Researcher: The target is a flavin reductase like domain-containing protein from Alphaproteobacteria.

Target sequence: MTHPIEAGLWREAMGGFLTGVTVVTTLSGDRIAGTAVNAFSAVSQSPPLLLVCLDRSSRSLEAIRSAGFFAVNILSETHMDVVRRFSSKSAEDRFQGVAHAPATTGAPVLTGSVAWFDCRVHAIHDGGDHEIVVGRVLELGSDKAAAPLAYHRGNIWCLNSREPVPEGRA

Starting minibinder: SNLTLAEILRNLRDELGSDQDDIAEELERLYEEAEERGDEEDMEKYQEAIDLVAEGIYGNYSLRSVIQEAEERDERRRRQ

Structure prediction before any mutation:
């Protein structure tokens, strides 16, 4: 057995990396299933691949494995009620009243997302206490007007400024 | 109740399994029950547990890691 890194130090260090907020969605039978994830990354454009990391104990991971498809939904500030539901509702109730529509695979896409990616499962790799789910993107969309939610140091934030930081000059 | 933060989370894991969305749901219910009876001490404990589990969900930490953080917080409280 290895010596564990202290949980508090791990969280402090990892939390320093600003991310967006995603909800990964799929179907469990006829029912929408999903969970929030900040561990999302582009992997490849050709072929079009992305990844998300999901807890091994997640019922959403089980649903994705069984369905063979999922969508990644990058949340906008209009999804604050979705965020609250994911922290306080049963799995069956989390999507009650949440506007969504199926993409090509059948995966639900949340209305108002900053961007979304409809995926087939390409591969699932061991990631310790998580699994790395690689998705092959079949369809995607984005909304230039939607303002994203951010995750930083244990908090979810709306962006208060829309001005880019100027790039340095040579 | 005299349960520590980690004992609360371990008991819920043992009852409900390790899906953090399920644990968060039950913590909210426990918070609401404490609120109805005016138990401010339990409300504070459940709120802290809620916050830790939310970090696990949104910050991509396992329930094991969440419980370990709770244990570290409990230990710091005992040493003070």
């Amino acid at each position: 057995m290895t010596h564990p890194i202290e949980a508090g130090l791990w969280r402090e260090a990892m939390g320093g990396f600003l991310t967006g907020v995603t909800v990964v969605t799929t179907l469990s039978g006829d029912r929408i299933a999903g969970t929030a994830v900040n561990a999302f990354s582009a992997v490849s454009q050709s072929p079009p691949l992305l990844l998300v990391c999901l807890d091994r104990s997640s019922r959403s991971l089980e649903a994705i494995r069984s369905a063979g498809f999922f969508a990644v939904n990058i949340l906008s500030e209009t999804h604050m009620d979705v965020v609250r539901r994911f922290s306080s509702k049963s799995a069956e109730d989390r999507f009650q009243g949440v506007a969504h529509a199926p993409a090509t695979t059948g995966a639900p896409v949340l209305t108002g997302s900053v961007a979304w990616f409809d995926c087939r499962v390409h591969a699932i790799h061991d990631g310790g206490d998580h699994e790395i789910v690689v998705g092959r993107v079949l369809e995607l969309g984005s909304d230039k007007a939607a303002a994203p939610l951010a995750y930083h140091r244990g908090n979810i934030w709306c962006l208060n400024s829309r001005e880019p930081v100027p790039e340095g000059r040579a | 109740s005299n349960l520590t933060l980690a004992e609360i989370l371990r008991n819920l894991r043992d009852e409900l399994g390790s899906d953090q969305d399920d644990i968060a749901e039950e913590l909210e219910r426990l918070y609401e029950e404490a609120e109805e009876r005016g138990d401010e001490e339990d409300m504070e404990k459940y709120q802290e547990a809620i916050d830790l589990v939310a970090e696990g969900i949104y910050g991509n930490y396992s329930l094991r890691s969440v419980i370990q953080e709770a244990e570290e917080r409990d230990e710091r409280r005992r040493r003070q």

Modeller: All structures and effects on binding here are computed estimates, untested by experiment.

Researcher: True or false: changing binder Ile57 to Val would improve on the starting design.

Modeller: False, the two are predicted to tie. In helix 3, Ile57 only grazes the target's Thr35, Ala36 and Phe86. The smaller Val rests against Phe86 with no evident benefit, so the starting design remains our template.

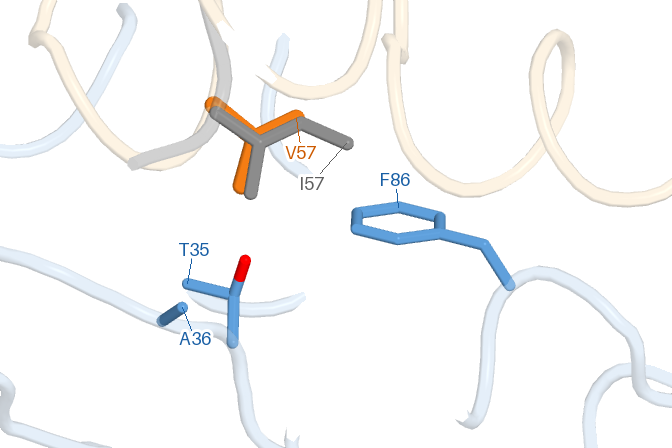
Binder Ile57 to Val near target Thr35, Ala36 and Phe86, with the old side chain gray, the new one orange and target residues blue. Here and below, any dashes link polar atoms that lie close in one sampled model; the discussion ignores those that don't recur across predictions.

Researcher: After Ser18 to Asn, does the binder bind more or less avidly?

Modeller: Apparently neither; predicted binding is unchanged. Either loop residue only brushes target Ser57, and the template keeps Ser.

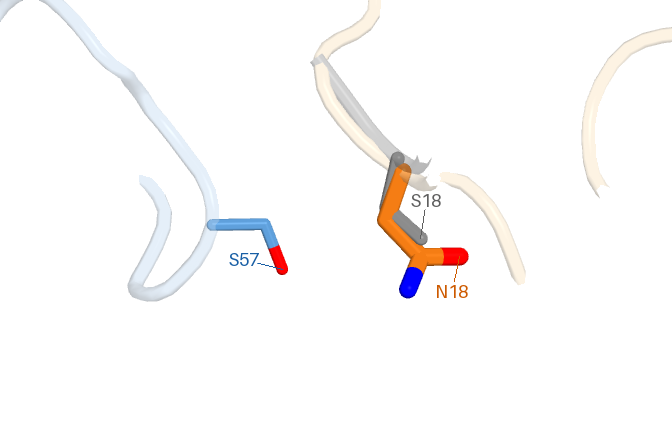
Binder Ser18 to Asn beside target Ser57.

Researcher: How would you describe the impact of changing binder Asp21 to Ser and Glu55 to Asp?

Modeller: Positive, by prediction, so this mutant becomes the template. In helix 2, Ser21 hydrogen-bonds to target Arg94, giving up Asp's salt bridge there and its bond to target Thr35. In helix 3, Asp55 keeps the salt bridge to target Arg11 and trades contact with target Gly154 for a hydrogen bond to Tyr151. Neither change can be credited alone.

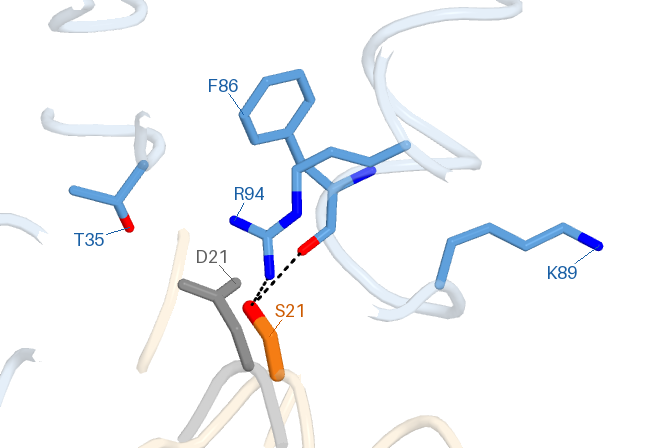
Binder Asp21 to Ser with target Thr35, Phe86, Lys89 and Arg94.

Researcher: Predict the effect of binder Glu72 to Phe on complex formation.

Modeller: It is predicted to be disfavoured. From helix 4, Glu72 hydrogen-bonds to the backbone of target Ala7 and Gly8, despite the like charge of target Glu6 nearby. Phe cannot make those bonds and hardly reaches Glu6, which probably explains the loss.

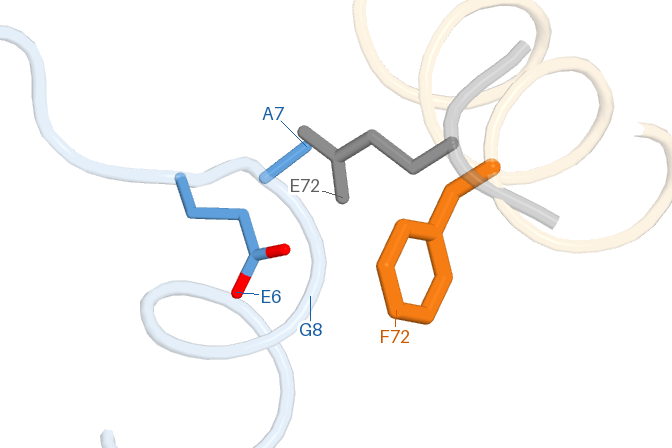
Binder Glu72 to Phe with target Glu6, Ala7 and Gly8.

Researcher: Is the Tyr58 to Phe mutant a better binder than the template?

Modeller: Yes, it is predicted to be better and is carried forward. This helix 3 ring stays against the target's Val21, Ala36, Val83, Tyr151 and Ile156. It loses a hydrogen bond to the Val83 backbone and contacts target Phe86 in place of Ser87. This largely nonpolar pocket seems not to need the hydroxyl.

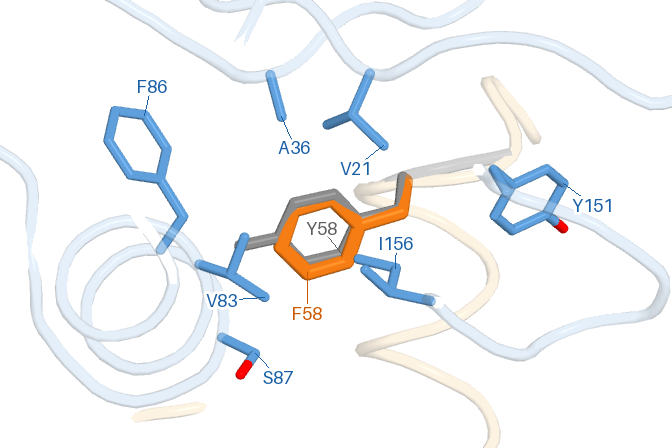
Binder Tyr58 to Phe among target Val21, Ala36, Val83, Phe86, Tyr151 and Ile156.

Researcher: True or false: a binder with Leu52 to Trp, Tyr61 to Lys and Glu72 to Ile would outperform the template.

Modeller: False, it is predicted to do far worse. No reliable pose emerges, so the new contacts are unknown. In the template, Leu52 grazes target Arg11, loop residue Tyr61 lies against target Trp10, Arg11 and Met14, and Glu72 bonds to the target backbone. Losing the latter two could be costly, but blame cannot be apportioned.

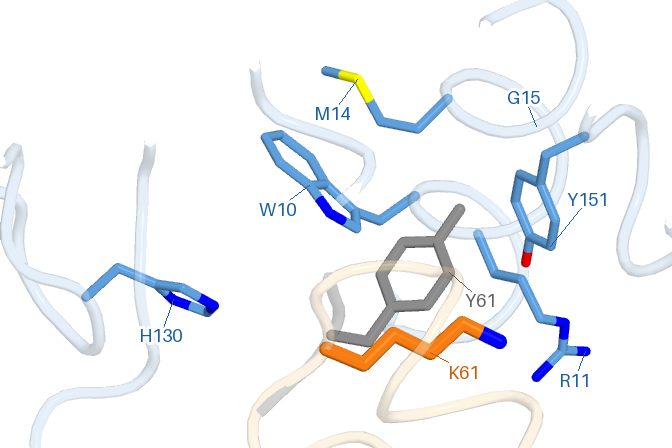
Binder Tyr61 to Lys with target Trp10, Arg11 and Met14.

Researcher: After Asp55 to Phe and Phe58 to Gln, does the binder bind more or less avidly?

Modeller: Far less avidly, the prediction suggests, again without a trustworthy pose. The mutant removes the acid that engages target Arg11 and Tyr151, and makes the pocket residue polar. Either could hurt.

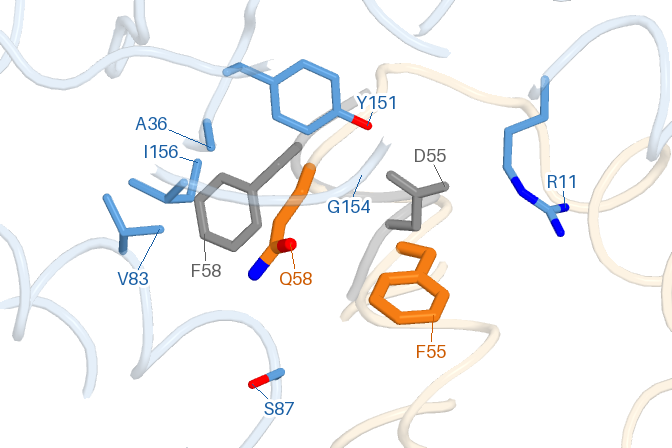
Binder Asp55 to Phe and Phe58 to Gln with target Arg11, Val83, Tyr151 and Ile156.

Researcher: What is the impact of binder Leu52 to Tyr with Asp55 to Ala?

Modeller: Negative, as modelled. Position 52 in helix 3 only skims target Arg11 either way. Ala55 loses the salt bridge to Arg11 and the hydrogen bond to target Tyr151, a plausible cause, though not an isolated one.

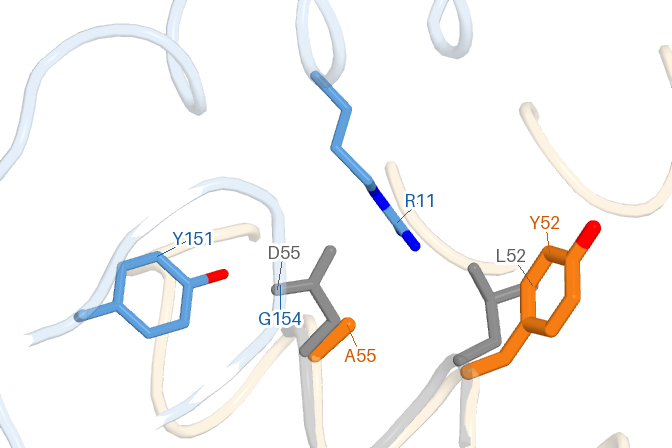
Binder Leu52 to Tyr and Asp55 to Ala with target Arg11, Tyr151 and Gly154.

Researcher: Predict how binder Gln68 to Phe affects complex formation.

Modeller: It is expected to be disfavoured. In helix 4, Gln touches target Ala7, and Phe reaches Gly8 too. Elsewhere, binder Asp19 exchanges its salt bridge to target Arg59 for a bond to that residue's backbone, and binder Ser21 loses its bond to target Phe86. The local contacts do not explain the decline.

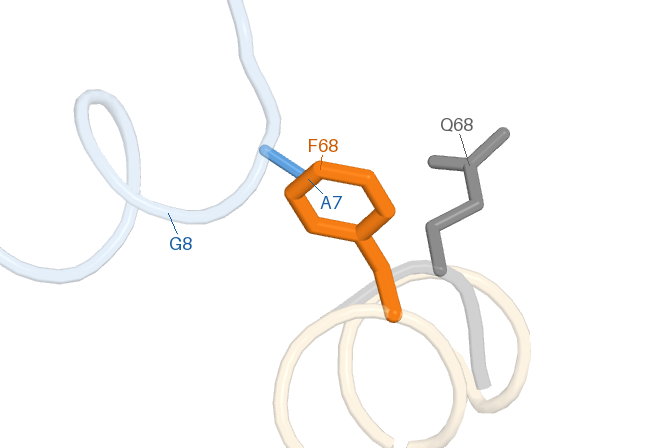
Binder Gln68 to Phe beside target Ala7 and Gly8.

Researcher: Is the Glu69 to Lys mutant a better binder than the template?

Modeller: No, it is predicted to be far poorer. Glu69 in helix 4 forms a salt bridge with target Arg11. Lys puts a positive charge beside that arginine, probably turning attraction into repulsion.

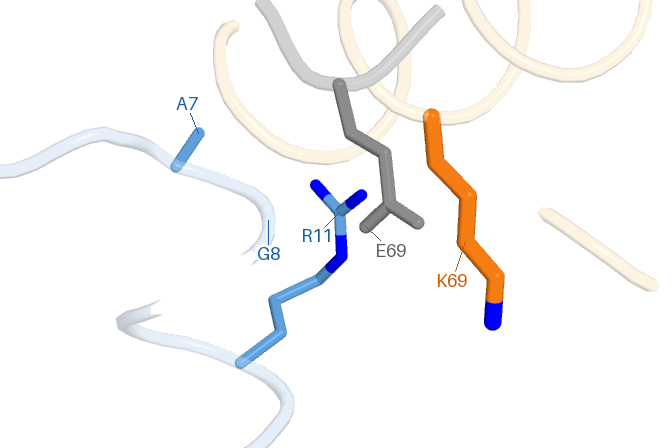
Binder Glu69 to Lys with target Ala7, Gly8 and Arg11.

Researcher: True or false: binder Asp19 to Phe would outperform the template.

Modeller: False, it is predicted to fall far short. This loop Asp forms salt bridges with target Arg59 and Arg94, whereas Phe lies along target Ser57, Ser58 and Arg59. Nonpolar contact seems a poor substitute for an acid in such positive surroundings.

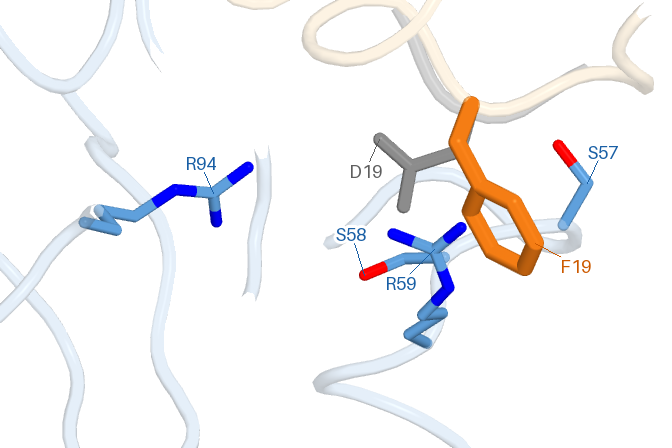
Binder Asp19 to Phe with target Ser57, Ser58, Arg59 and Arg94.

Researcher: After Ser18 to Thr and Asp55 to Tyr, does the binder bind more or less avidly?

Modeller: Less avidly, by prediction. Thr18 gains a hydrogen bond to target Ser57. Tyr55 leans on target Arg11 and Gly154 but lacks the salt bridge and the bond to target Tyr151. Those losses may outweigh the gain.

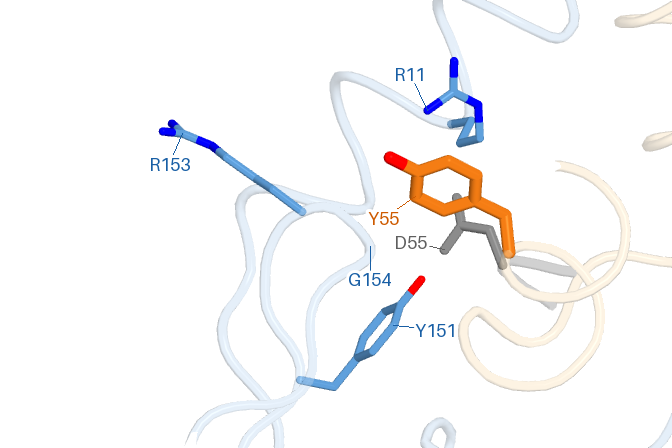
Binder Asp55 to Tyr with target Arg11, Tyr151, Arg153 and Gly154.

Researcher: How would you describe the impact of binder Gln20 to Asn with Glu72 to Asp?

Modeller: Negative, according to the prediction. In helix 2, Asn20 loses a faint contact with the target's own Asp55. Binder Asp72 stays near the negative target Glu6 but no longer bonds to the backbone of Ala7 and Gly8. It may be too short, although the two changes are not separated.

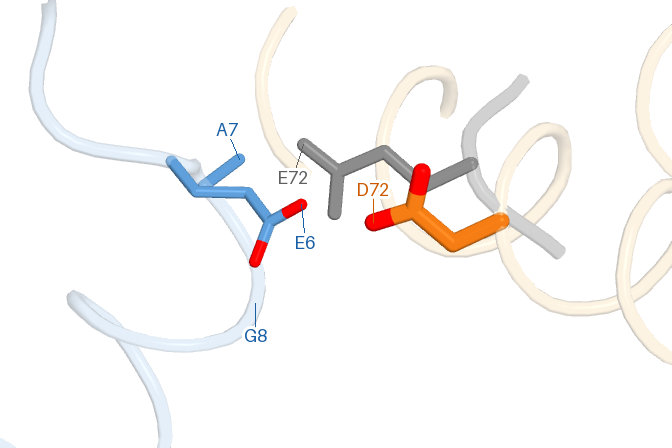
Binder Glu72 to Asp with target Glu6, Ala7 and Gly8.

Researcher: Predict the effect of binder Asp19 to Glu on complex formation.

Modeller: It is predicted to be favoured, and Glu19 joins the template. The longer acid still lies against target Arg59 and now hydrogen-bonds to its backbone, but the salt bridges to target Arg59 and Arg94 disappear. The contacts do not clearly account for the gain.

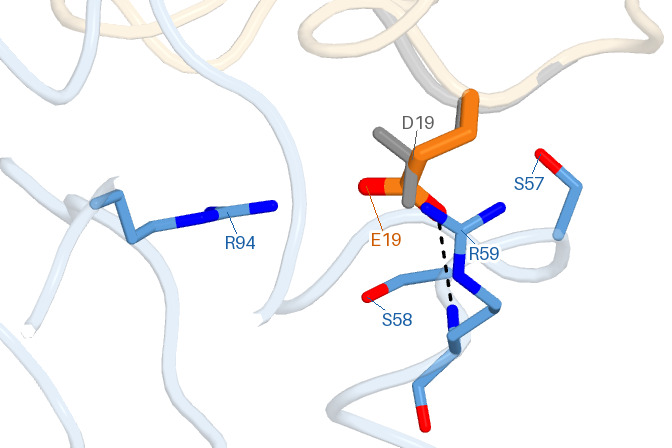
Binder Asp19 to Glu with target Ser57, Ser58, Arg59 and Arg94.

Researcher: Is the Glu69 to Asp mutant a better binder than this template?

Modeller: No, they are predicted to be on par, so Glu stays. Asp keeps the salt bridge to target Arg11, suggesting that charge matters more than length here.

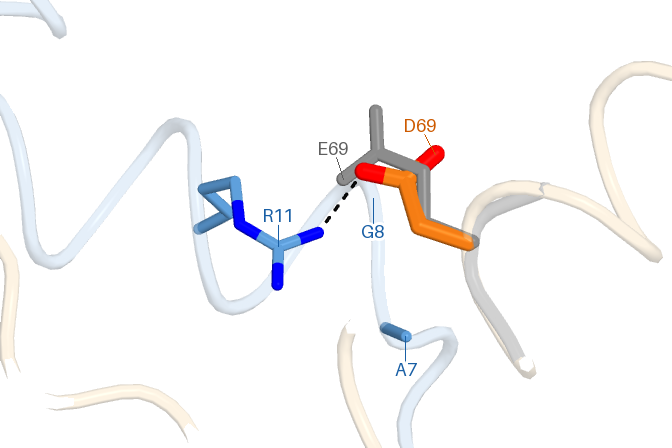
Binder Glu69 to Asp with target Ala7, Gly8 and Arg11.

Researcher: True or false: binder Ala24 to Ser would outperform the template.

Modeller: False, a tie is predicted, and the template stands. In helix 2, Ala24 makes only glancing contact with target Ser87 and Ser88. Ser adds a hydrogen bond to the Ser87 backbone, which may merely replace one with water.

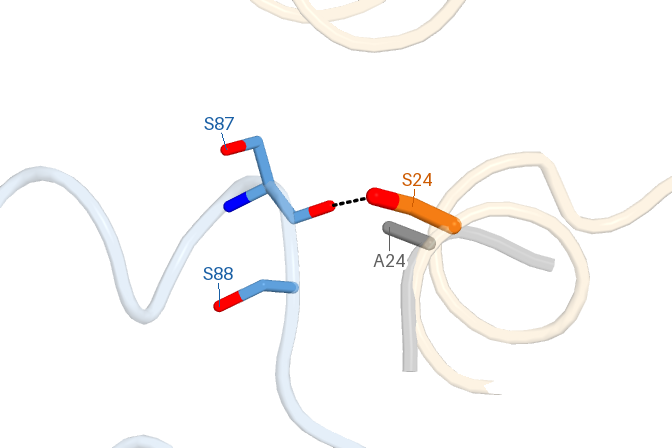
Binder Ala24 to Ser beside target Ser87 and Ser88.

Researcher: After Gln20 to Lys, Ala24 to Ser and Phe58 to Ile, does the binder bind more or less avidly?

Modeller: More avidly, as modelled, and all three enter the template. Lys20 forms a salt bridge with target Asp55, and Ser24 again bonds to target Ser87. Ile58 gives up much of the ring's pocket contact but touches target Ser87 and Tyr151, and its backbone hydrogen-bonds to that of target Asn38. Ser24 alone makes no difference, so the gain presumably involves the other changes or the combination.

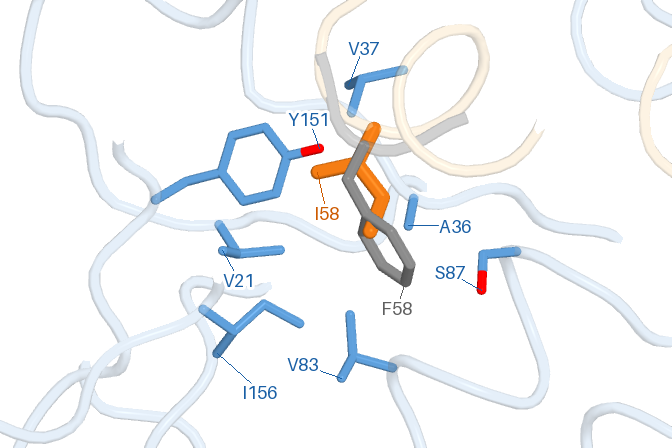
Binder Phe58 to Ile among target Val21, Ala36, Val83, Ser87, Tyr151 and Ile156.

Researcher: What is the impact of binder Tyr61 to Phe with Glu72 to Gly?

Modeller: Strongly negative, by prediction. Phe61 keeps its contacts with target Trp10, Arg11 and Met14, while Gly72 has no lasting contact and may loosen helix 4. That points toward position 72, though the loss of the Tyr hydroxyl could also contribute.

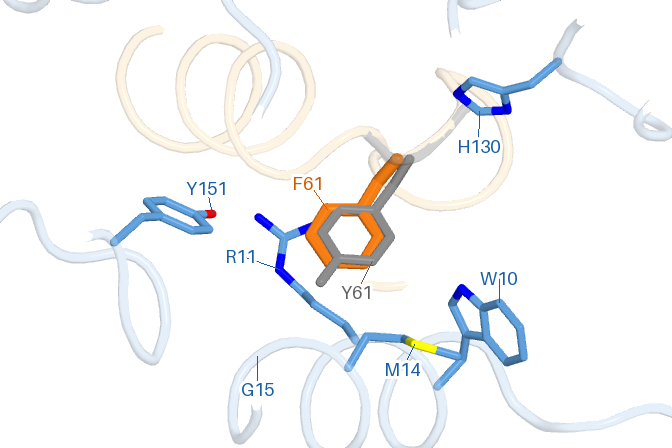
Binder Tyr61 to Phe with target Trp10, Arg11 and Met14.

Researcher: Which design is best overall?

Modeller: The one carrying Asp19 to Glu, Gln20 to Lys, Asp21 to Ser, Ala24 to Ser, Glu55 to Asp and Tyr58 to Ile. It is predicted to bind far better than the start, with a confidently modelled interface.

Final sequence: SNLTLAEILRNLRDELGSEKSDISEELERLYEEAEERGDEEDMEKYQEAIDLVADGIIGNYSLRSVIQEAEERDERRRRQ

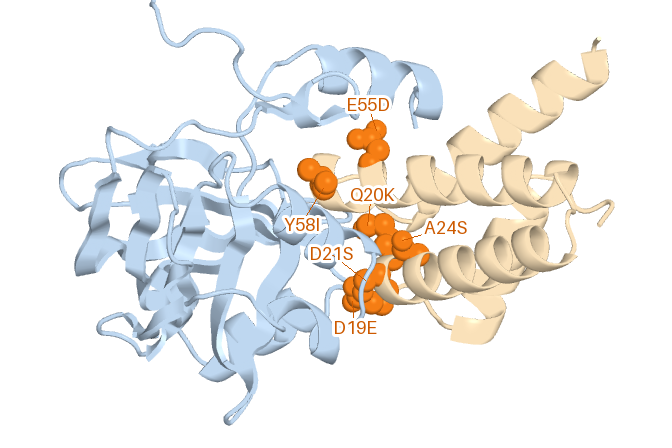
The final complex, with the target pale blue, the binder pale orange and side chains that differ from the start as orange spheres.

Researcher: What does this target want from a binder?

Modeller: The predictions favour acids facing its arginines. Target Arg11 pairs with Asp at binder position 55 and Glu or Asp at 69, while target Arg59 meets binder Glu19 and Asp22. Binder position 72 appears to need Glu to reach the backbone of target Ala7 and Gly8.

They also favour a hydrophobic residue at binder position 58, either Phe or, alongside Lys20 and Ser24, Ile. The best design keeps Tyr61 against target Trp10, Arg11 and Met14, and Ser21 bonded to target Arg94. Its loop residues Asn60 and Ser62 hydrogen-bond to target His130 and Asp129, though no mutant tests them.

The predictions argue against a positive charge at binder position 69, Phe at 19 or 68, and replacing Glu72. On the weaker evidence of combined changes, they also discourage removing the acid at 55, or placing Gln at 58 or Lys at 61.